# Design review: a minibinder for a DUF385 protein

A lone tryptophan sits in a helix at the binding site of this target, a DUF385 domain-containing protein from Actinomycetes. The surrounding surface includes several strands and an N-terminal helix and loop rich in aliphatic side chains.

Target sequence: MASQRVVNRIVGVLLRVPGVSIAVGRRLVLLHIVGRKSGKHYDIPVAYTRYDGSLLIGTSFAWGRNLRTGDRIGVVLQGKRRTADVRAISDEAGVVEYYGIIVRDNHAFAKFNNIGFTATGDPDPDHLHQAYAAGARAFLLTLR

Starting design, a helical minibinder of 67 residues: ETFEEIYLSAAKALYREFGDRDEALYAANFGFNFLTNLAGDNPPKLEDDDAQNEYAEKVLDKAIRES

Modelled complex:
């Protein structure tokens, strides 16, 4: 089994290839995260949804706590190194709204986050609130 | 671009990164699964893991020749 370092190295190379990044870049962006307390550098591949000219991200993982409104981070999107301005959404109403947008766009994300759909095809509002209670947060990344 | 063109570009980048054919082949098999799981667009229809490895070898050998 390949080490996590080898896997991250392979993924990092793949996401920097323009042809590869175009094929998966509609779904994945590489974020350069710097731990605010540790100063450690992390390269995190994360799914995104295009929203209002920005990239919309959702996560409940701890690395998301290193992103704050007003931060500027490095990203790799479609093989290009860019920078993005961060807007963090951490209030319940906002997270429920934006997660609803993400899960309509990406049903695999919905499944991974245990968010079902009603008979009319809407994201289940109880599941969205439960995701927030479990730590779900949203971020808008505006490319410069 | 076709899946084949994209995968060849990936194989070239992986060989450039690793430099060793066996390591690059492992990475190319990983890359096939990565692309098909995330992009989902028109991958070759391969019957099993042996067929996948054969395809990866052919693409990698082409990538090496063109590097």
């Amino acid at each position: 089994m390949a080490s996590q370092r080898v896997v991250n190295r392979i993924v990092g190379v793949l996401l920097r290839v323009p042809g590869v990044s175009i094929a998966v870049g509609r779904r994945l962006v590489l974020l350069h995260i710097v731990g605010r307390k540790s100063g450690k550098h992390y390269d995190i591949p994360v799914a995104y949804t295009r929203y209002d000219g920005s990239l919309l991200i959702g996560t409940s993982f701890a690395w998301g706590r290193n992103l704050r409104t007003g931060d500027r981070i490095g990203v790799v999107l479609q093989g290009k190194r860019r920078t993005a301005d961060v807007r963090a959404i951490s209030d319940e109403a906002g997270v429920v709204e934006y997660y609803g947008i993400i899960v309509r766009d990406n049903h695999a994300f919905a499944k991974f986050n245990n968010i079902g759909f009603t008979a009319t095809g809407d994201p289940d509002p109880d599941h969205l609130h439960q995701a927030y209670a479990a730590g779900a947060r949203a971020f808008l990344l505006t490319l410069r | 671009e076709t899946f084949e063109e994209i995968y060849l570009s990936a194989a070239k980048a992986l060989y450039r990164e690793f430099g060793d054919r066996d390591e690059a082949l492992y990475a190319a098999n990983f890359g096939f699964n990565f692309l098909t799981n995330l992009a989902g667009d028109n991958p070759p229809k391969l019957e099993d893991d042996d067929a996948q490895n054969e395809y990866a070898e052919k693409v990698l050998d082409k990538a090496i020749r063109e590097s």

Nothing here has been measured: the structures and all effects on binding are model predictions. Each mutant is built on the current lead, meaning the best design so far, and compared with it. Replacements carry forward only when a mutant takes the lead.

## The target's N-terminal helix and loop

A27R replaces an alanine in binder helix 2 that rests against target I10. Predicted binding is far weaker, and the model cannot place the mutant reliably. A long, charged side chain probably does not fit where a methyl group meets a hydrophobic surface.

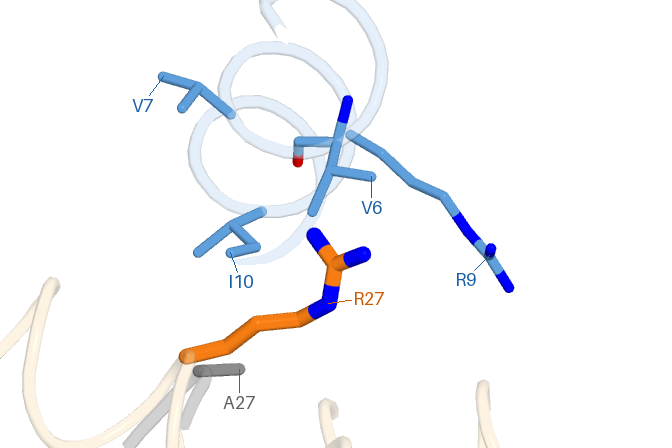
A27R overlaid on the earlier pose near target V6, V7, R9 and I10, with the old side chain gray, the new one orange and target residues blue. Only one of the repeated predictions is pictured each time, with dashes for its possible hydrogen bonds; the discussion ignores those that don't recur across predictions.

A10L and L14M come together in binder helix 1, where A10 grazes target L14, V17 and V20, and binder L14 lies against target V13 and L14. Predicted binding is essentially unchanged. The new leucine settles against target L14 and V20 and the methionine also reaches I10, but binder F30 loses target V11, which may offset the gains.

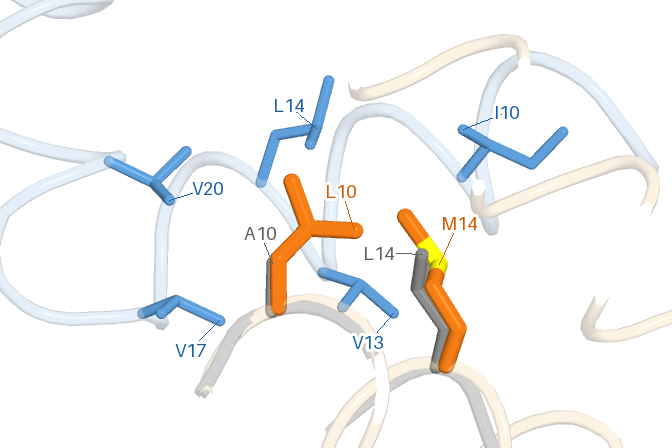
A10L and L14M with target I10, V13, L14, V17 and V20.

The next mutant pairs A13F, at an alanine just within reach of target V13 and V17, with Y26T, at a tyrosine lying on target A2 and I10. It scores about level with the current lead. The phenylalanine covers target V17 and P18, while the threonine has no lasting contact, so a gain and a loss may cancel.

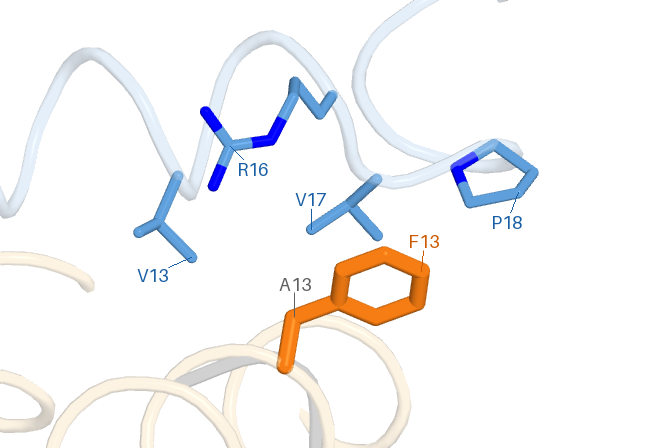
A13F with target V13, R16, V17 and P18.

E17R reverses the charge of a helix 1 glutamate that touches target V13 and forms a salt bridge and a backbone hydrogen bond with target R9. The replacement is predicted to be harmless, though no help. Arginine keeps the packing but loses those bonds and puts a like charge near R9, suggesting that the salt bridge contributes little.

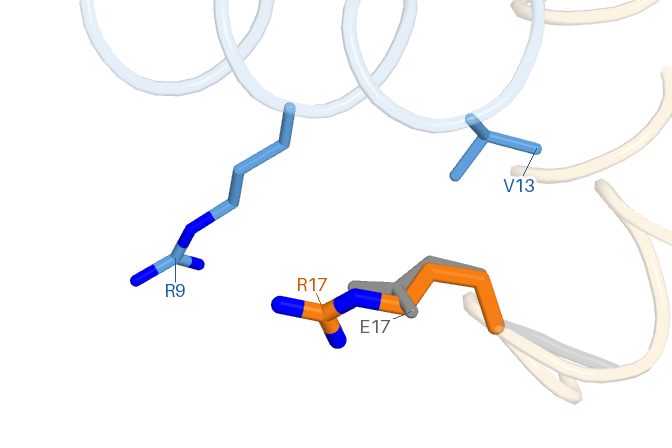
E17R beside target R9 and V13.

A39L enlarges the alanine at the end of binder helix 2, which contacts target A23. Predicted binding stays about the same. Leucine only skims target A23 and A108, so its extra bulk apparently finds nowhere to bury itself.

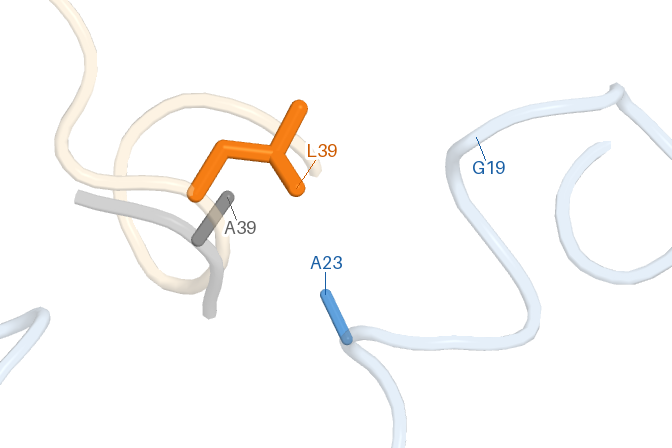
A39L near target G19 and A23.

E17W removes the glutamate paired with target R9, while F30Y adds a hydroxyl to a helix 2 ring seated on target V7, I10 and V11. By the model, this mutant is less likely to bind. No dependable pose emerges, so contacts cannot show which replacement is responsible.

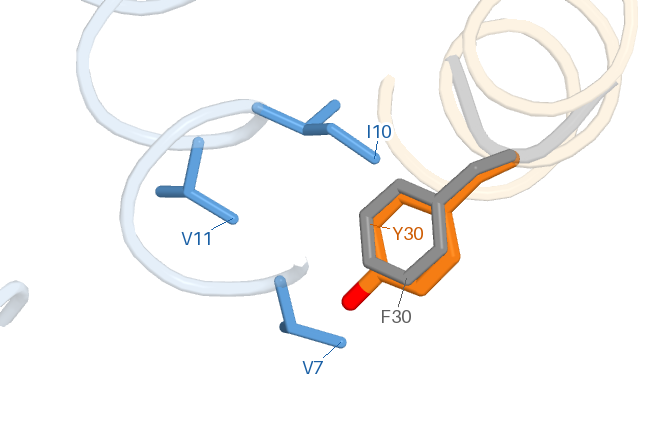
F30Y overlaid on the earlier pose, with target V7, I10 and V11.

F30Y appears again at that hydrophobic patch, now with A39Y at the alanine touching target A23. Predicted binding is effectively unchanged. Binder Y30 keeps target V7 and I10 but loses V11, and binder Y39 hydrogen-bonds to the backbone of target G19. This casts suspicion on E17W in the previous mutant, although A39Y could be masking a cost.

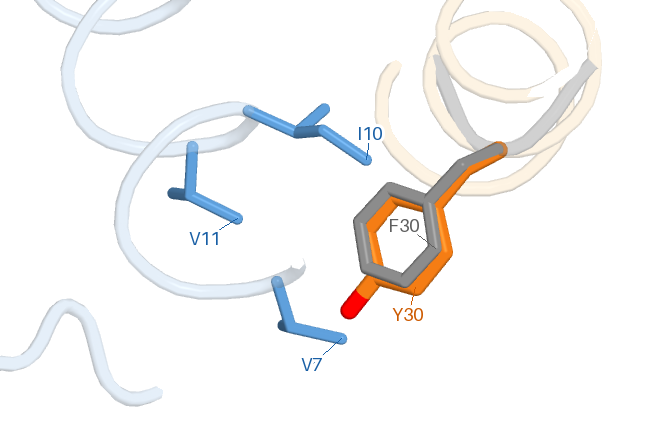
F30Y in the mutant's pose, beside target V7, I10 and V11.

F18Y alters a helix 1 ring lying on target R9 and I10. Its partner, L38M, replaces a helix 2 leucine that contacts target V24 and L28 and makes a backbone hydrogen bond to R27. The pair scores about even with the current lead. Tyrosine keeps the ring's contacts and methionine lies on target R26, L28, V46 and A47, seemingly an equal trade.

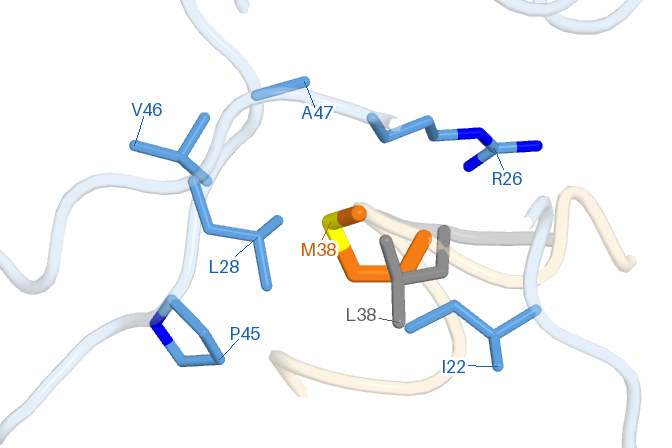
L38M among target I22, R26, L28, P45, V46 and A47.

I6F enlarges a helix 1 residue touching target V20, and F30V removes the ring from target V7, I10 and V11. Predicted binding is reduced, and the binder's placement becomes uncertain. Valine is short and poorly suited to helices, which is a plausible cause, but I6F may also contribute.

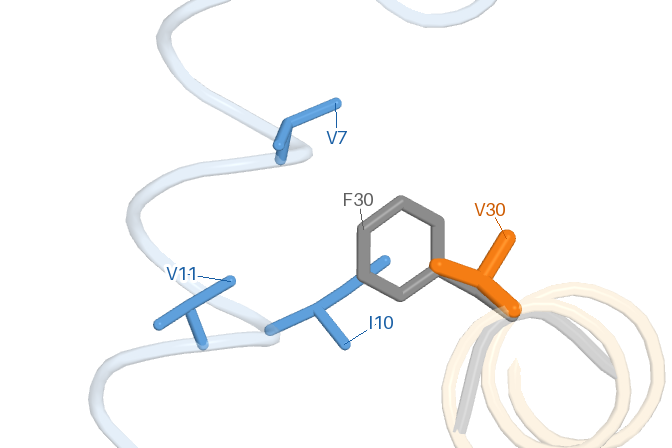
F30V overlaid on the earlier pose, with target V7, I10 and V11.

## The strands and the surface around target W63

D49L replaces an aspartate in binder helix 3 that has no consistent contact with the target. Predicted binding is improved, and the mutant becomes the current lead. Leucine nestles among target I33, Y42, I44, W63 and N66, with a backbone hydrogen bond to N66. The binder also shifts, bringing its Y26, N29 and N37 against target D43, Y42 and F112, respectively. The likely gain is the covering of an aromatic and aliphatic patch where a carboxylate would be costly to bury.

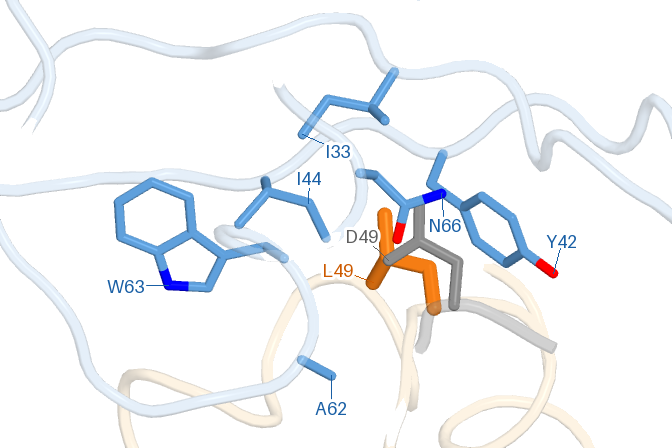
D49L with target I33, Y42, I44, A62, W63 and N66.

I6V trims an isoleucine that now only brushes target V17 and V20, while N37F replaces the helix 2 asparagine against target F112. The mutant scores below the current lead. Both new side chains make only glancing contact. The phenyl ring may fit less well than the small amide, but the two effects are not separated.

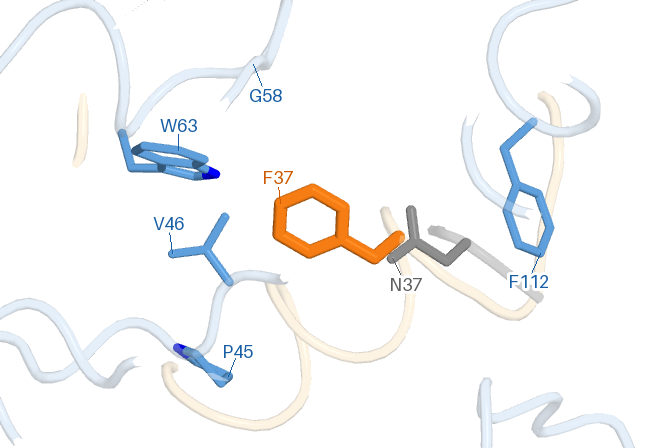
N37F near target P45, V46, W63 and F112.

L38V shortens the leucine now lying on target V20, S21 and I22, and E47Y replaces a loop glutamate at the fringe of target A62 and R65. Predicted binding is far stronger, so both join D49L in the current lead. Valine sits against target I22 and L28, while tyrosine rests on target R65 and makes a backbone hydrogen bond to it. Binder L14, F18 and F30 also gain contacts along the target's N-terminal helix. The whole binder may seat better, though neither replacement can be credited alone.

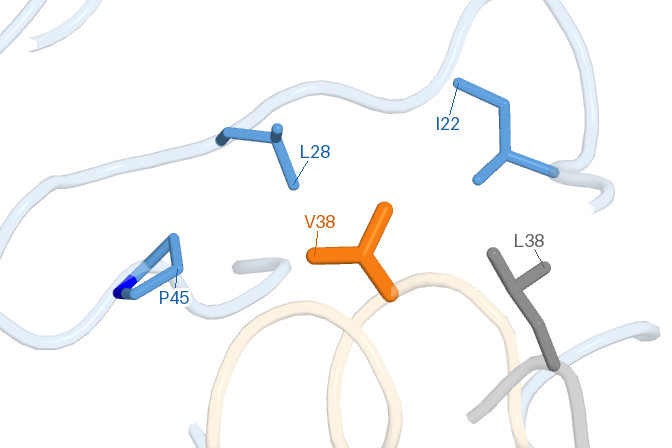
L38V with target I22, L28 and P45.

N53I changes a helix 3 asparagine that lies against target K40 and Y42. The model finds this mutant much less likely to bind. Isoleucine keeps Y42 but loses K40, and binder L49 loses a backbone hydrogen bond it has by now formed with target Y42. A branched, nonpolar side chain probably suits this polar edge poorly.

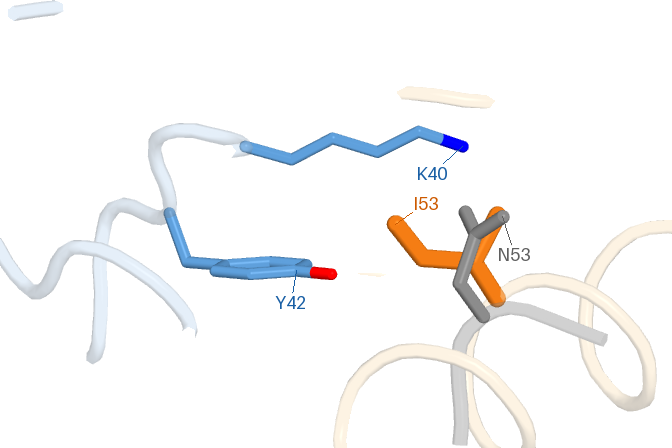
N53I beside target K40 and Y42.

Y26F removes the hydroxyl from a helix 2 tyrosine that touches target A2, I10 and D43 and hydrogen-bonds to D43. Predicted binding is sharply reduced. The ring keeps all its packing partners, which points to the missing hydrogen bond as the cause. That bond is absent in the starting pose, perhaps explaining why the earlier mutant containing Y26T holds level.

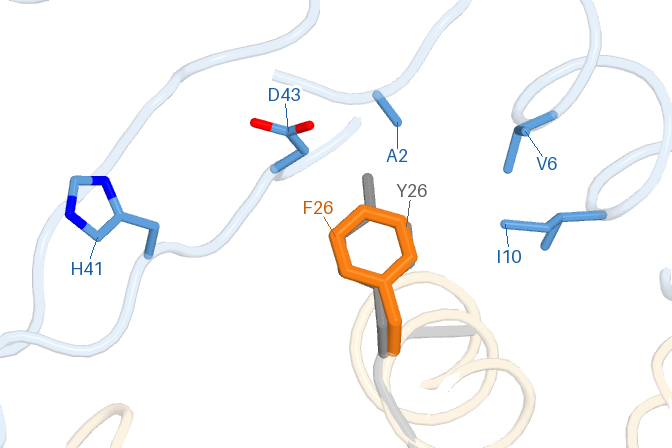
Y26F with target A2, V6, I10, H41 and D43.

G40W replaces a loop glycine that grazes target F112, and L49V shortens the leucine among target I33, Y42, I44, W63 and N66. Together they are predicted to be very harmful. Tryptophan finds no stable partner, and valine no longer reaches I44 or N66. An underfilled patch, the loss of a flexible glycine, or both could be responsible.

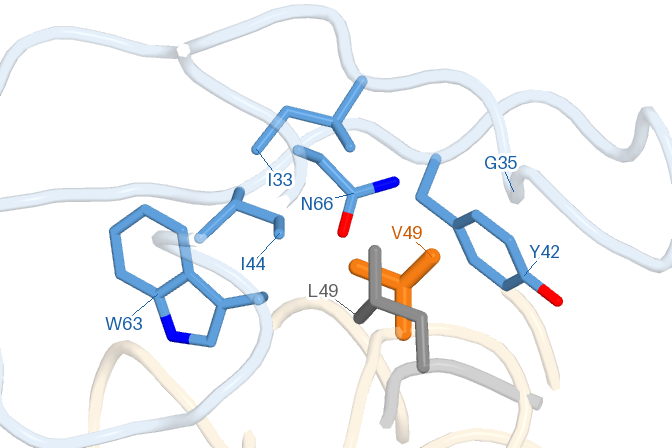
L49V with target I33, Y42, I44, W63 and N66.

## The end of binder helix 2 and the adjoining loop

A39L returns at an alanine now loosely touching target S21, I22 and F112, together with Y47Q at the tyrosine on target R65. Predicted binding is weaker. Leucine contacts target S21 and A23, while glutamine keeps the backbone hydrogen bond to R65 but loses the packing. Losing a ring against arginine is a plausible cost, though A39L may no longer be harmless in this pose.

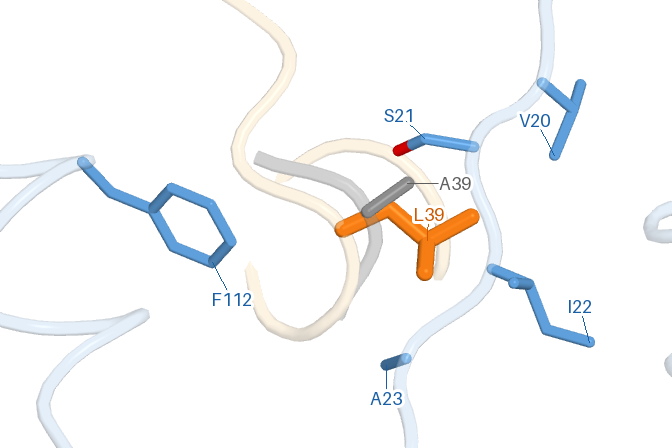
A39L near target V20, S21, I22, A23 and F112.

A39Y, on its own, replaces the same alanine near target S21, I22 and F112. It scores far below the current lead. Tyrosine merely skims target G19 and F112, while binder F18, F30 and F34 lose target V6, D43 and P45, respectively. Since it is tolerated alongside F30Y in the starting design, the present pose may be less able to accommodate bulk here.

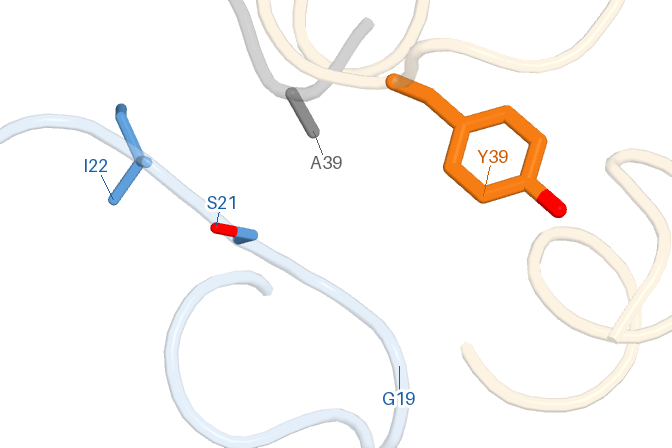
A39Y near target G19, S21 and I22.

L35W enlarges a helix 2 leucine resting on target V20. Predicted binding is greatly reduced. Tryptophan adds contact with target L14, but binder L14 and F18 lose target I10 and V6, and binder Y47 loses its hydrogen bond to target R65. The indole probably nudges the binder out of its seat.

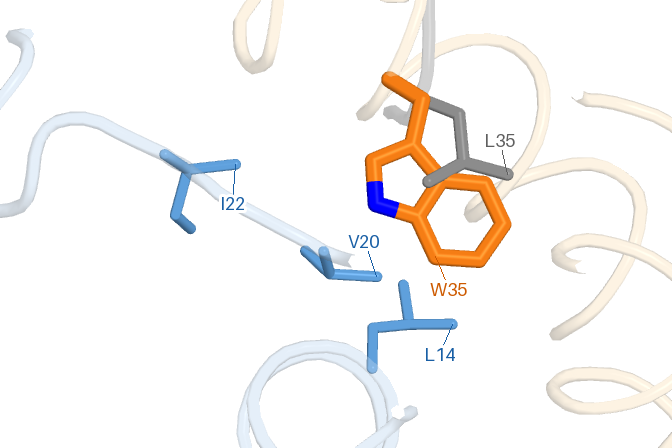
L35W with target L14, V20 and I22.

D41L replaces a binder loop aspartate that has no persistent target contact. The mutant scores above the current lead and takes its place. Leucine only brushes target G19, so the contacts do little to explain the gain. Removing a charge near a largely nonpolar target loop may help.

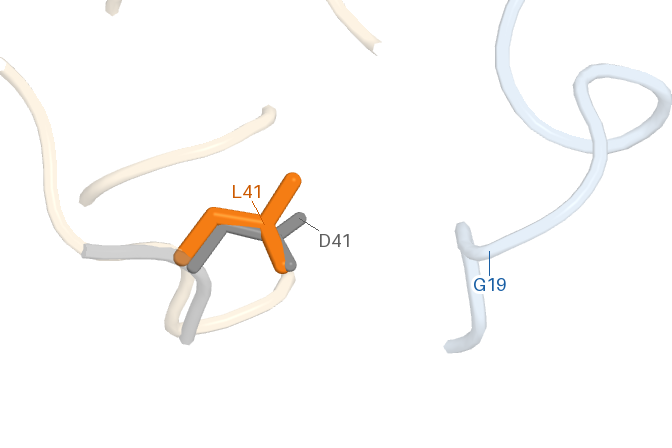
D41L near target G19.

## The whole interface

The best design carries L38V, D41L, E47Y and D49L, and its predicted binding is far stronger than that of the start, with a confidently modelled interface.

Final sequence: ETFEEIYLSAAKALYREFGDRDEALYAANFGFNFLTNVAGLNPPKLYDLDAQNEYAEKVLDKAIRES

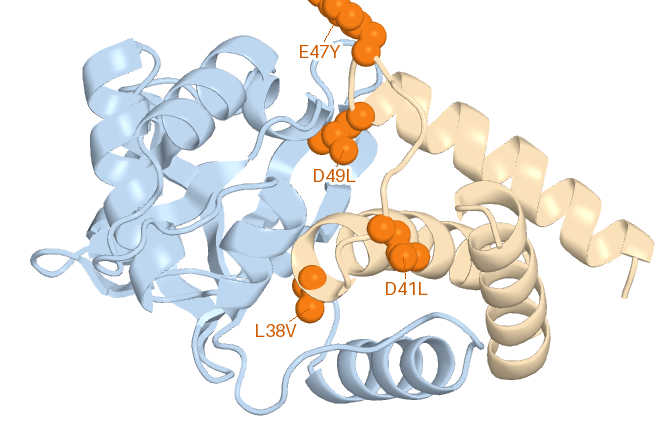
The final complex, with the target pale blue, the binder pale orange and the side chains of L38V, D41L, E47Y and D49L as orange spheres.

The predictions favor a binder that covers two hydrophobic surfaces. Binder L14, F18, F30 and F34 supply aliphatic and aromatic packing along the target's N-terminal helix, with a small alanine at binder position 27 facing target I10. A leucine at position 49 covers target I33, Y42 and W63. A compact valine at 38 and a tyrosine at 47 are favored as a pair, and leucine is preferred to aspartate at 41.

Around these surfaces, the model favors specific polar side chains: tyrosine at 26 to hydrogen-bond with target D43, and asparagine at 53 beside target K40 and Y42. Binder N37 hydrogen-bonds to target P45 and W63, and binder D50 to target K37, S38 and Y42, though neither is tested alone.

The predictions argue against making positions 26 and 53 nonpolar and against large side chains at 27, 35 and, in the final pose, 39. Shrinking binder F30 or L49 also looks risky, on the evidence of paired replacements. Added bulk is best judged across the whole interface, because a new local contact can come at the expense of packing elsewhere.